Side-chain swaps in a minibinder against an RCK C-terminal domain-containing protein

Target, an RCK C-terminal domain-containing protein or one domain of it: MSNKNVKTSLEELKDTSALMLDLAYSSIFFNNKEIAEEVILLYKKIENLEEDLYMHLFSASRGIYNSKLISLIDIVESTKSIANAARNLANLVIEGRELHPVIKEAIKESDELISRVIISENSQAINKTLRELGENLVVNMIAIRRKKEKEYKWIFDPKIDTKISAGDTIIIVGHENACNAFKKLLQQIDDQ

Starting minibinder, 63 residues: MKLSKKSLDKIREAAEERDEERGDDGEYSARSQFDRKLEKAEKRGERDAAVFVFAAVAFALGN

Predicted complex (target, then binder):
């Protein structure tokens, strides 16, 4: 059992649920079961975090009602509701259900763009870290698909020190201008 | 990620069409579930109120 403190657990819960939602939308948008299956795996993490968090919250409050405890419980409940929604969306993709056209239309008309970028052999981005590439851009790089030994493997929620390789596919989420700038950066070619 | 008001209206219309096709009304209709989820999320001031609505209606429209 994890002995994480309340602050750390709450941050991880919020970050994980936000990631789950981005992955769920992406799984629908690209009709990709592998992305959807990751959402299901992350839901198990949410359940563990929620359980640990409630136990720590009650311990820290010594069972005494107060407005700060209520506010924290509201955050946990809201975060869990988001994770539930993401799981439900991912299950539609996994089950192969035909979705009403309005679903993809709604995603396209949202305030964020979901994009897929393939790193060319000549890209200047090769061997740069996600930190270096995203330094001045507000873009969420939620997944990398990389070919290893004749098969593709996913790196979900890649660490910021992860380096880009030729042939990588990167899934990004963010405002249209930031996503377009990031795509342009990734596709720049080193010309001597 | 936030769904636009236009998108929410289109989803609401799709839920109504599904309800009419199935003869659903009352508290378990797709439209009623949509409205309840949206109202609940907006009361809480959640940044992704449309998410709960989208998930609820997608479930109803996918069945």
């Amino acid at each position: 059992m994890s002995n994480k403190n309340v602050k750390t657990s709450l941050e991880e819960l919020k970050d994980t649920s936000a990631l789950m939602l981005d992955l769920a939308y992406s799984s629908i948008f690209f009709n990709n079961k592998e992305i959807a299956e990751e959402v299901i795996l992350l839901y198990k993490k949410i359940e563990n975090l929620e359980e640990d968090l409630y136990m720590h919250l009650f311990s820290a409050s010594r069972g005494i009602y107060n407005s700060k405890l209520i506010s924290l419980i509201d955050i946990v409940e809201s975060t869990k509701s988001i994770a539930n929604a993401a799981r439900n969306l991912a299950n539609l993709v996994i089950e192969g259900r035909e979705l009403h056209p309005v679903i993809k239309e709604a995603i396209k008309e949202s305030d964020e763009l979901i994009s897929r970028v393939i790193i060319s052999e000549n890209s200047q981005a090769i061997n740069k870290t996600l930190r270096e590439l995203g330094e001045n851009l507000v873009v969420n790089m939620i997944a990398i698909r990389r070919k290893k030994e004749k098969e593709y493997k996913w790196i979900f929620d890649p660490k910021i020190d992860t380096k880009i390789s030729a042939g990588d596919t990167i899934i990004i989420v963010g405002h249209e201008n930031a996503c377009n700038a990031f795509k342009k950066l990734l596709q720049q070619i080193d010309d001597q | 990620m936030k769904l636009s008001k236009k998108s929410l209206d289109k989803i609401r219309e799709a839920a109504e069409e599904r309800d009419e096709e199935r003869g659903d009304d009352g508290e378990y209709s797709a439209r009623s579930q949509f409205d309840r989820k949206l109202e609940k999320a907006e009361k809480r001031g959640e940044r992704d109120a449309a998410v709960f609505v989208f998930a609820a209606v997608a479930f109803a429209l996918g069945n």

The target site has a hydrophobic middle built from helices, including Leu21, Tyr25, Ile82, Ala85, Leu89, Ile103, Ala106 and Ile107. Two loops border it, one spanning Arg97 to His100 and an acidic one spanning Glu109 to Glu112. The starting binder lays helix 3 across the middle, while its N-terminal loop and helix 1 reach the acidic loop.

All structures and binding effects here are computed rather than measured. Each candidate carries swaps in the binder and is compared with the current lead, initially the starting design.

1. In p.Leu3Ile, the swap falls on an N-terminal loop residue that rests on target Ala106. With it, the binder is predicted to bind more avidly, and this candidate becomes the current lead. Ile3 keeps the same partner, while binder Arg44 loses its salt bridge to target Glu77. A beta-branched side chain may suit this loop, but the contacts do not explain the gain.

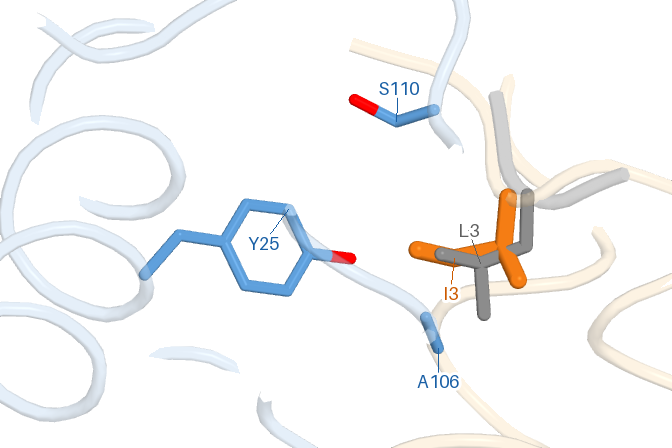
The p.Leu3Ile swap, with the old side chain in gray, the new one in orange, and target Tyr25, Ala106 and Ser110 in blue. In every panel, a dashed line is a polar contact in that particular model; the description keeps to bonds found in a majority of the models.

2. Next is p.Ile11Val + p.Glu46Leu + p.Phe54Ser. Ile11 touches target Val102, Glu46 hydrogen-bonds to target Ser78, and Phe54 sits among target Tyr25, Leu89, Ile103, Ala106 and Ile107. The modelled complex seems more loosely bound, so the current lead stays. The binder cannot be placed reliably. Small, polar serine plausibly leaves the hydrophobic pocket unfilled, though the other swaps may contribute.

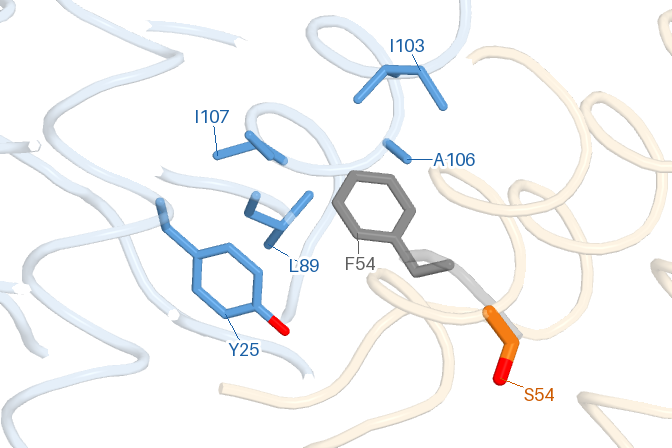
The p.Phe54Ser swap with target Tyr25, Leu89, Ile103, Ala106 and Ile107.

3. Consider p.Lys2Asn + p.Phe54Leu + p.Ala58Asn. The Lys2 backbone bonds to target Asp111, Phe54 fills the pocket, and Ala58 grazes target Leu89 and Leu92. What these swaps produce is weaker predicted binding, and they are dropped. Asn2 adds to the Asp111 bonding, but Leu54 lies against target Ser81 and Asn58 finds no lasting partner. A polar group at 58 may unsettle helix 3 on this nonpolar surface.

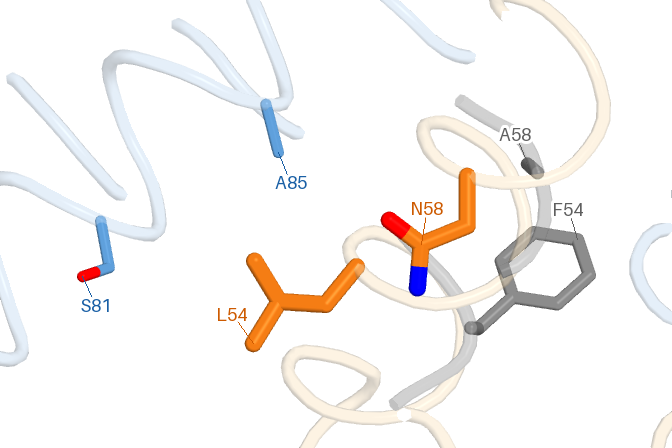
The p.Phe54Leu + p.Ala58Asn swaps with target Ser81 and Ala85, the old binder superimposed on the new pose.

4. In p.Lys2Arg + p.Ser7Gly + p.Phe54Leu, Lys2 and Phe54 start as above, while Ser7 in helix 1 touches target Ala106 and hydrogen-bonds to Glu109. As a result of the swaps, predicted affinity is gained, and all three carry forward. Arg2 preserves the backbone bonds, Gly7 only skims the target, and Leu54 now meets target Ile103. Binder Ile3 reaches target Tyr25 and Ile107, and the binder's Met1 backbone bonds to target Asp22. Smaller residues at 7 and 54 may let the N-terminus settle closer.

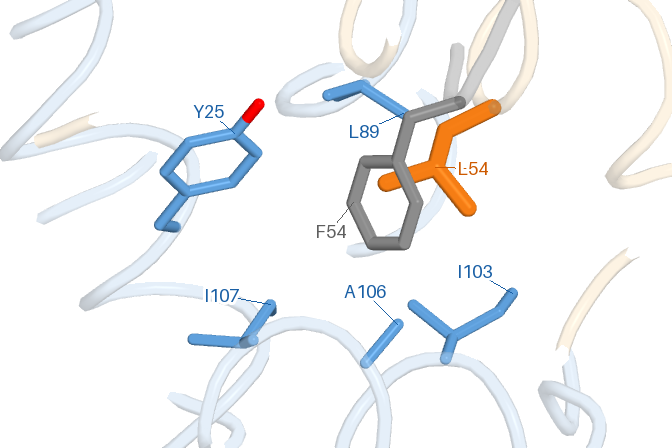
The p.Phe54Leu swap with target Tyr25, Leu89, Ile103, Ala106 and Ile107.

5. Next is p.Ile11Leu + p.Asp48Tyr + p.Val51Ala. Ile11 rests on target Ala106; in helix 3, Asp48 brushes target Leu21 and Ile82, and Val51 meets target Leu21, Tyr25 and Ala85. In the prediction, this binder may well bind less avidly, and it is set aside. Leu11 adds target Val102 and Tyr48 leans on Ile82, but Ala51 hardly reaches its partners and binder Phe52 loses Ile82. The lost packing may outweigh the new.

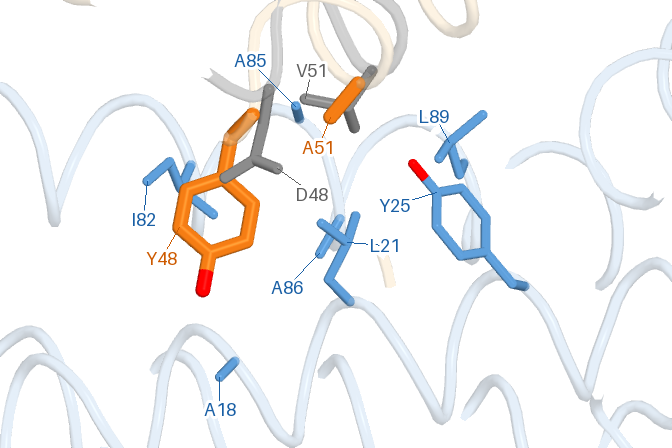
The p.Asp48Tyr + p.Val51Ala swaps with target residues including Leu21, Tyr25, Ile82 and Ala85.

6. Consider p.Arg2Lys + p.Ile3Leu + p.Gly7Ala. Arg2 pairs backbones with target Asp111, Ile3 contacts target Tyr25, Ala106 and Ile107, and Gly7 skims target Ala106 and Glu109. The modelled complex seems far more loosely bound, and the current lead stands. No dependable pose emerges. Each swap is conservative, which suggests that the N-terminal fit is sensitive to shape.

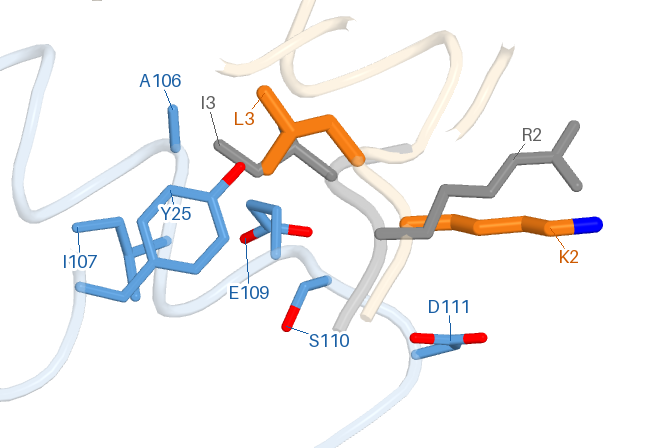
The p.Arg2Lys + p.Ile3Leu swaps with target residues including Tyr25, Ala106, Ile107 and Asp111.

7. In p.Ser4Thr + p.Phe52Leu + p.Gly62Leu, Ser4 starts bonded to the target's Glu109 backbone, Phe52 covers target Ser81, Ile82 and Ala85, and Gly62 in the tail has no stable partner. What the swaps produce is tighter predicted binding, giving a new current lead. Thr4 keeps the bonds and adds packing against target Glu109 and Ser110, Leu52 retains Ser81 and Ile82, and Leu62 reaches target Leu92 and Arg97. Extra nonpolar contact at both ends of the binder probably helps.

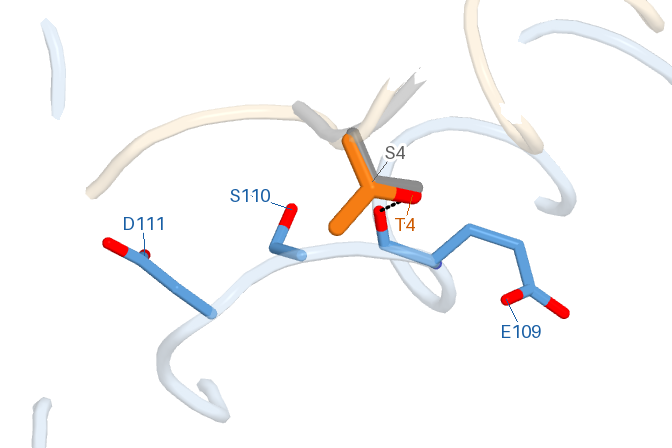
The p.Ser4Thr swap with target Glu109, Ser110 and Asp111.

8. Next is p.Arg2Lys + p.Ala14Ile + p.Arg18Leu. Arg2 bonds to target Asp111; in helix 1, Ala14 sits against target His100 and Val102, and Arg18 grazes His100. As a result of the swaps, much predicted affinity is lost, and none is kept. The pose is too uncertain to read. Isoleucine may crowd position 14. Candidate 6 also restores Lys2, but the starting design docks with that lysine, so blame remains unsettled.

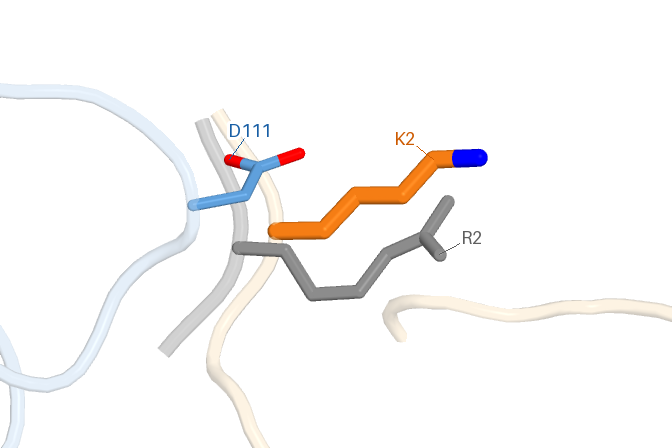
The p.Arg2Lys swap with target Asp111.

9. Consider p.Ile3Leu + p.Glu46Tyr + p.Leu61Ala. Ile3 touches target Tyr25, Ala106 and Ile107, Glu46 bonds to target Ser78, and Leu61 holds target His100 through packing and a backbone bond. The binder is expected to bind far less avidly, so the current lead stays. The pose moves: Tyr46 bonds to target Ser81, but Leu3 keeps only Ala106 and Ala61 leaves His100. Weakening both anchors may let the binder slide.

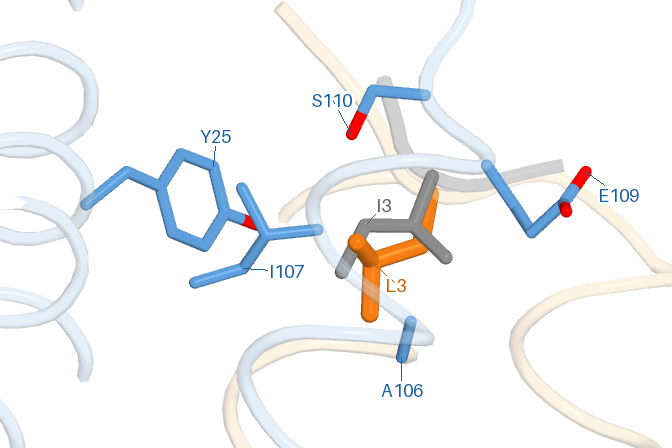
The p.Ile3Leu swap with target residues including Tyr25, Ala106 and Ile107.

10. In p.Lys6Leu + p.Arg18Ser + p.Leu62Trp, Lys6 starts salt-bridged to target Glu109, Arg18 brushes target His100, and Leu62 touches target Leu92 and Arg97. The computed complex seems much more loosely bound, and the candidate is discarded. Leu6 keeps the packing but cannot pair charges. Trp62 adds target Leu99, yet binder Leu61 and Asn63 lose their backbone bonds to target His100 and Glu98. The missing charge and a tail displaced by the bulky ring are both plausible causes.

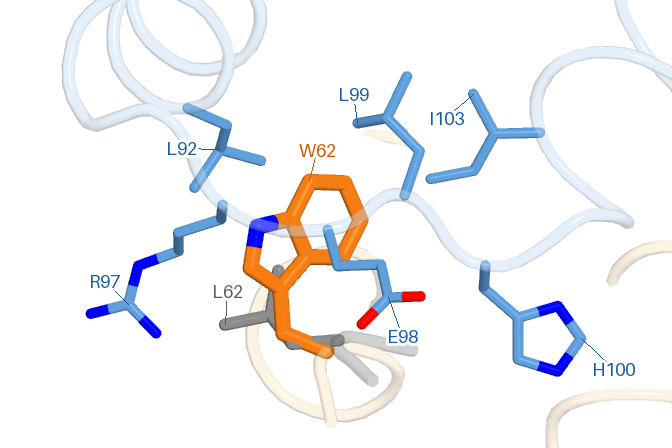
The p.Leu62Trp swap with target residues including Leu92, Arg97, Leu99 and His100.

11. Next is p.Asp48Tyr + p.Val51Ala + p.Asn63Gln. Asp48 now rests on target Leu21 and Ile82, Val51 contacts target Leu21, Tyr25 and Ala85, and Asn63 pairs backbones with target Glu98. What these swaps produce is far weaker predicted binding, and they are dropped. Tyr48 keeps only Leu21, Ala51 disengages, and Gln63 touches Glu98 without the backbone bond. Helix 3 and the tail appear to loosen together.

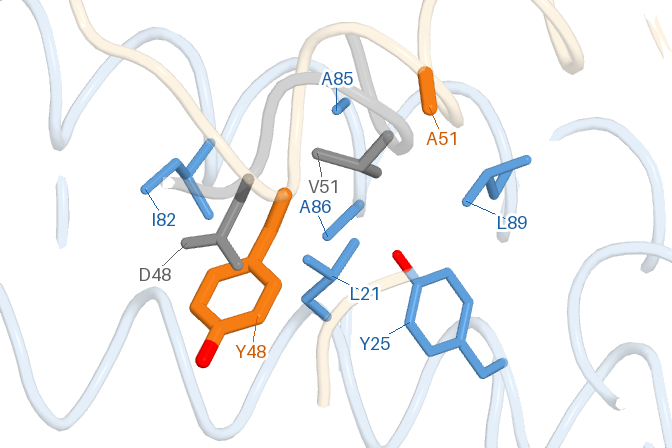
The p.Asp48Tyr + p.Val51Ala swaps with target residues including Leu21, Tyr25, Ile82 and Ala85.

12. Consider p.Lys10Arg + p.Arg44Lys + p.Leu61Glu. Lys10 salt-bridges to target Glu109, Arg44 in helix 2 skims target Ser78 and Ser81, and Leu61 holds target His100. As a result of the swaps, predicted affinity falls sharply, leaving the current lead in place. In a shifted pose, Arg10 pairs with target Glu105 instead, Lys44 has no firm contact, and Glu61 leaves His100. As with alanine earlier, losing leucine at 61 may release that target loop.

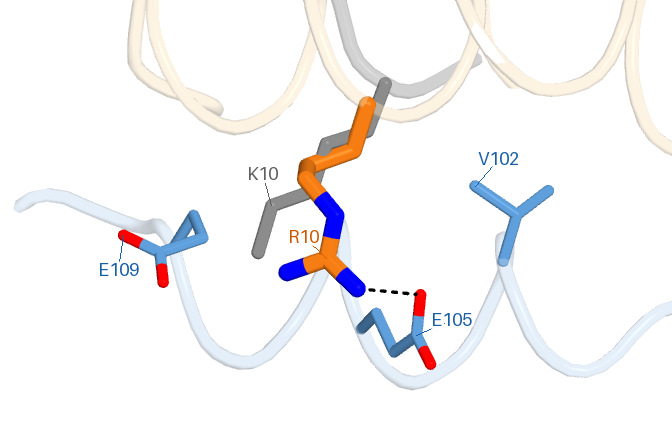
The p.Lys10Arg swap with target Val102, Glu105 and Glu109.

13. In p.Ile3Thr + p.Asp48Glu + p.Ala58Gly, Ile3 starts against target Tyr25, Ala106 and Ile107, Asp48 against target Leu21 and Ile82, and Ala58 just within reach of target Leu89 and Leu92. The binder is predicted to bind much less avidly and is not kept. Thr3 retains only Ala106, and Glu48 only Ile82. Threonine is beta-branched but perhaps too small and polar here, while glycine may destabilize helix 3.

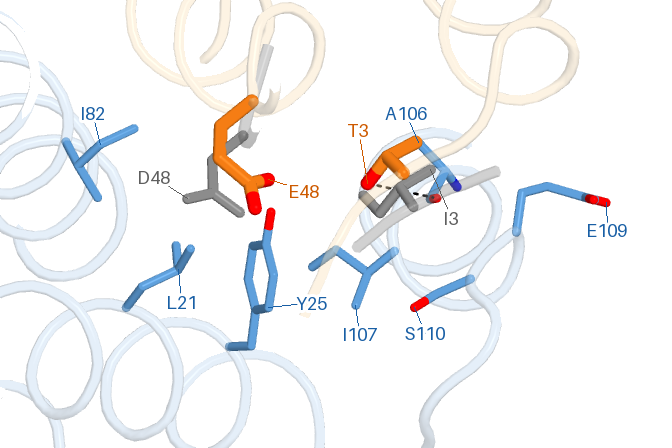
The p.Ile3Thr + p.Asp48Glu swaps with target residues including Leu21, Tyr25, Ile82, Ala106 and Ile107.

14. Next is p.Lys40Glu + p.Asp48Tyr + p.Val51Ala. Lys40 in helix 2 has no regular target partner, while Asp48 and Val51 start as in candidate 11. The modelled complex seems more tightly bound, and this becomes the current lead. Tyr48 spans target Leu21 and Ile82, Ala51 keeps Leu21, and Glu40 remains unengaged. The same pair at 48 and 51 appears in two losing candidates, so context matters. Glu40 may act indirectly, but the contacts do not show how.

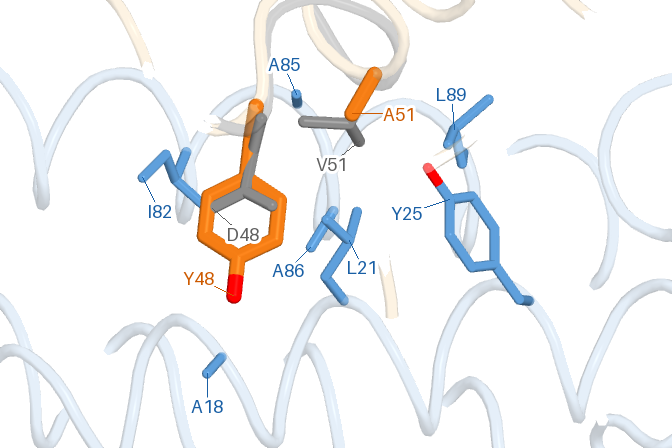
The p.Asp48Tyr + p.Val51Ala swaps with target residues including Ala18, Leu21, Tyr25 and Ile82.

15. Consider p.Arg18Met + p.Leu54Lys + p.Phe59Leu. Arg18 grazes target His100, Leu54 nestles against target Leu89 and Ile103, and Phe59 brushes target Arg97. What the swaps produce is much weaker predicted binding, and the current lead stands. The binder repositions, with Lys54 disengaged, Leu59 on His100 and Met18 still marginal. The cost of burying a charge in the hydrophobic pocket is the likeliest reason.

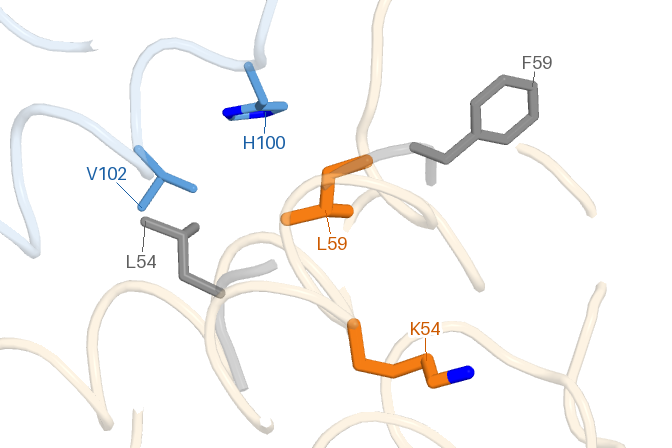
The p.Leu54Lys + p.Phe59Leu swaps with target His100 and Val102, the old binder superimposed on the new pose.

16. In p.Ile11Leu + p.Arg44Ile + p.Arg47Lys, Ile11 starts on target Ala106, Arg44 skims target Asp74, Glu77, Ser78 and Ser81, and loop residue Arg47 has no lasting contact. As a result of the swaps, predicted affinity is gained, and all carry forward. Leu11 adds target Val102, Ile44 settles on Ser78, and Lys47 stays free. Binder Tyr48 gains target Ala18, although binder Ile3 loses target Tyr25 and Ala106. Better packing spread across the helices may account for the gain.

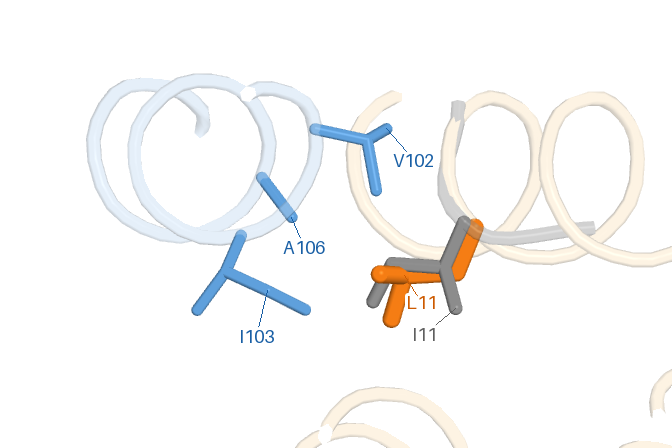
The p.Ile11Leu swap with target Val102, Ile103 and Ala106.

17. Next is p.Lys6Arg + p.Leu11Ile + p.Leu54Tyr. Lys6 salt-bridges to target Glu109, Leu11 touches target Val102 and Ala106, and Leu54 sits among target Tyr25, Leu89, Ile103 and Ile107. The binder is expected to bind far less avidly, so the current lead stays. Arg6 keeps the bridge, Ile11 loses Val102, and Tyr54 hydrogen-bonds to the target backbone at Ala106 and Ile107. However, binder Tyr48, Leu52 and Ala55 lose target Leu21, Ile82 and Leu89, respectively. Tyrosine may gain its own contacts by lifting the rest of helix 3.

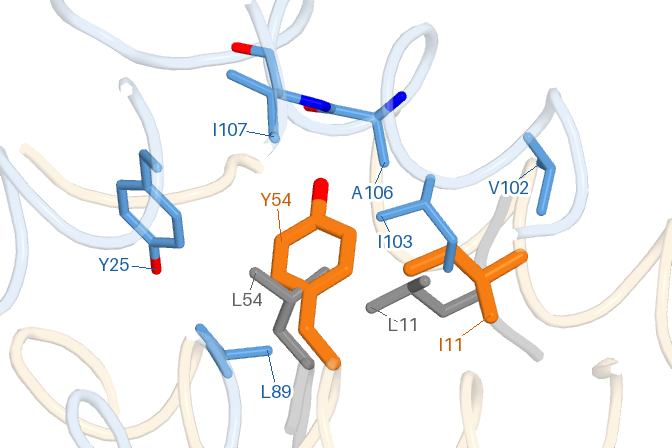
The p.Leu11Ile + p.Leu54Tyr swaps with target Tyr25, Leu89, Val102, Ile103, Ala106 and Ile107.

The best design overall is candidate 16, which also inherits the swaps of candidates 1, 4, 7 and 14. Its predicted binding is far better than that of the start, and its interface is modelled with confidence.

Final sequence: MRITKKGLDKLREAAEERDEERGDDGEYSARSQFDRKLEEAEKIGEKYAAALVLAAVAFALLN

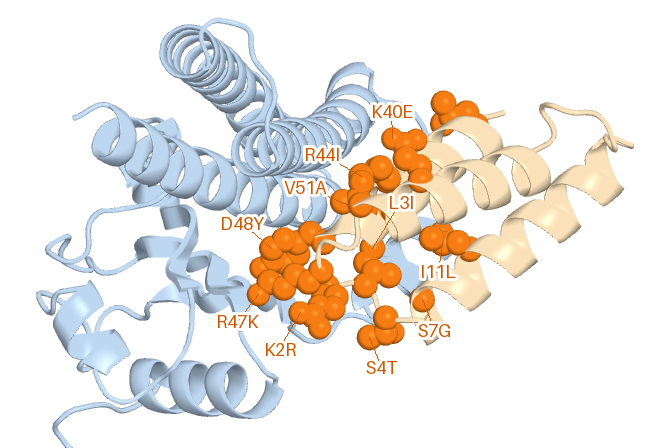
The whole final complex, with the target in pale blue, the binder in pale orange, and side chains that differ from the start as orange spheres.

What does this target want from a binder? Because most swaps come in groups, the preferences at single positions are inferences. In the middle of the site, the predictions favor a hydrophobic helix 3 that packs along its length. Binder Leu54 occupies the pocket of target Tyr25, Leu89, Ile103 and Ile107, supported by binder Tyr48 and Leu52 and by small alanines at 51, 55 and 58. Binder Leu11 and Ile44 extend the packing from the other helices.

At the acidic loop, the predictions favor backbone hydrogen bonds from binder Arg2 and Thr4, with lysines at 6 and 10 facing target Glu109. Nearby, they favor a well-packed binder Met1, small residues at 7 and 14, and isoleucine at 3, the only swap tested alone, although its contacts fade in the final model. At the other loop, they favor binder leucines at 61 and 62 against target His100 and Arg97.

The predictions disfavor combinations that put serine, lysine or tyrosine at binder position 54, replace Ile3, Ala58 or Leu61, remove the charge at 6, or enlarge 14 or 62. They also favor judging swaps in context, since all three from the unsuccessful candidate 5 are present in the best design.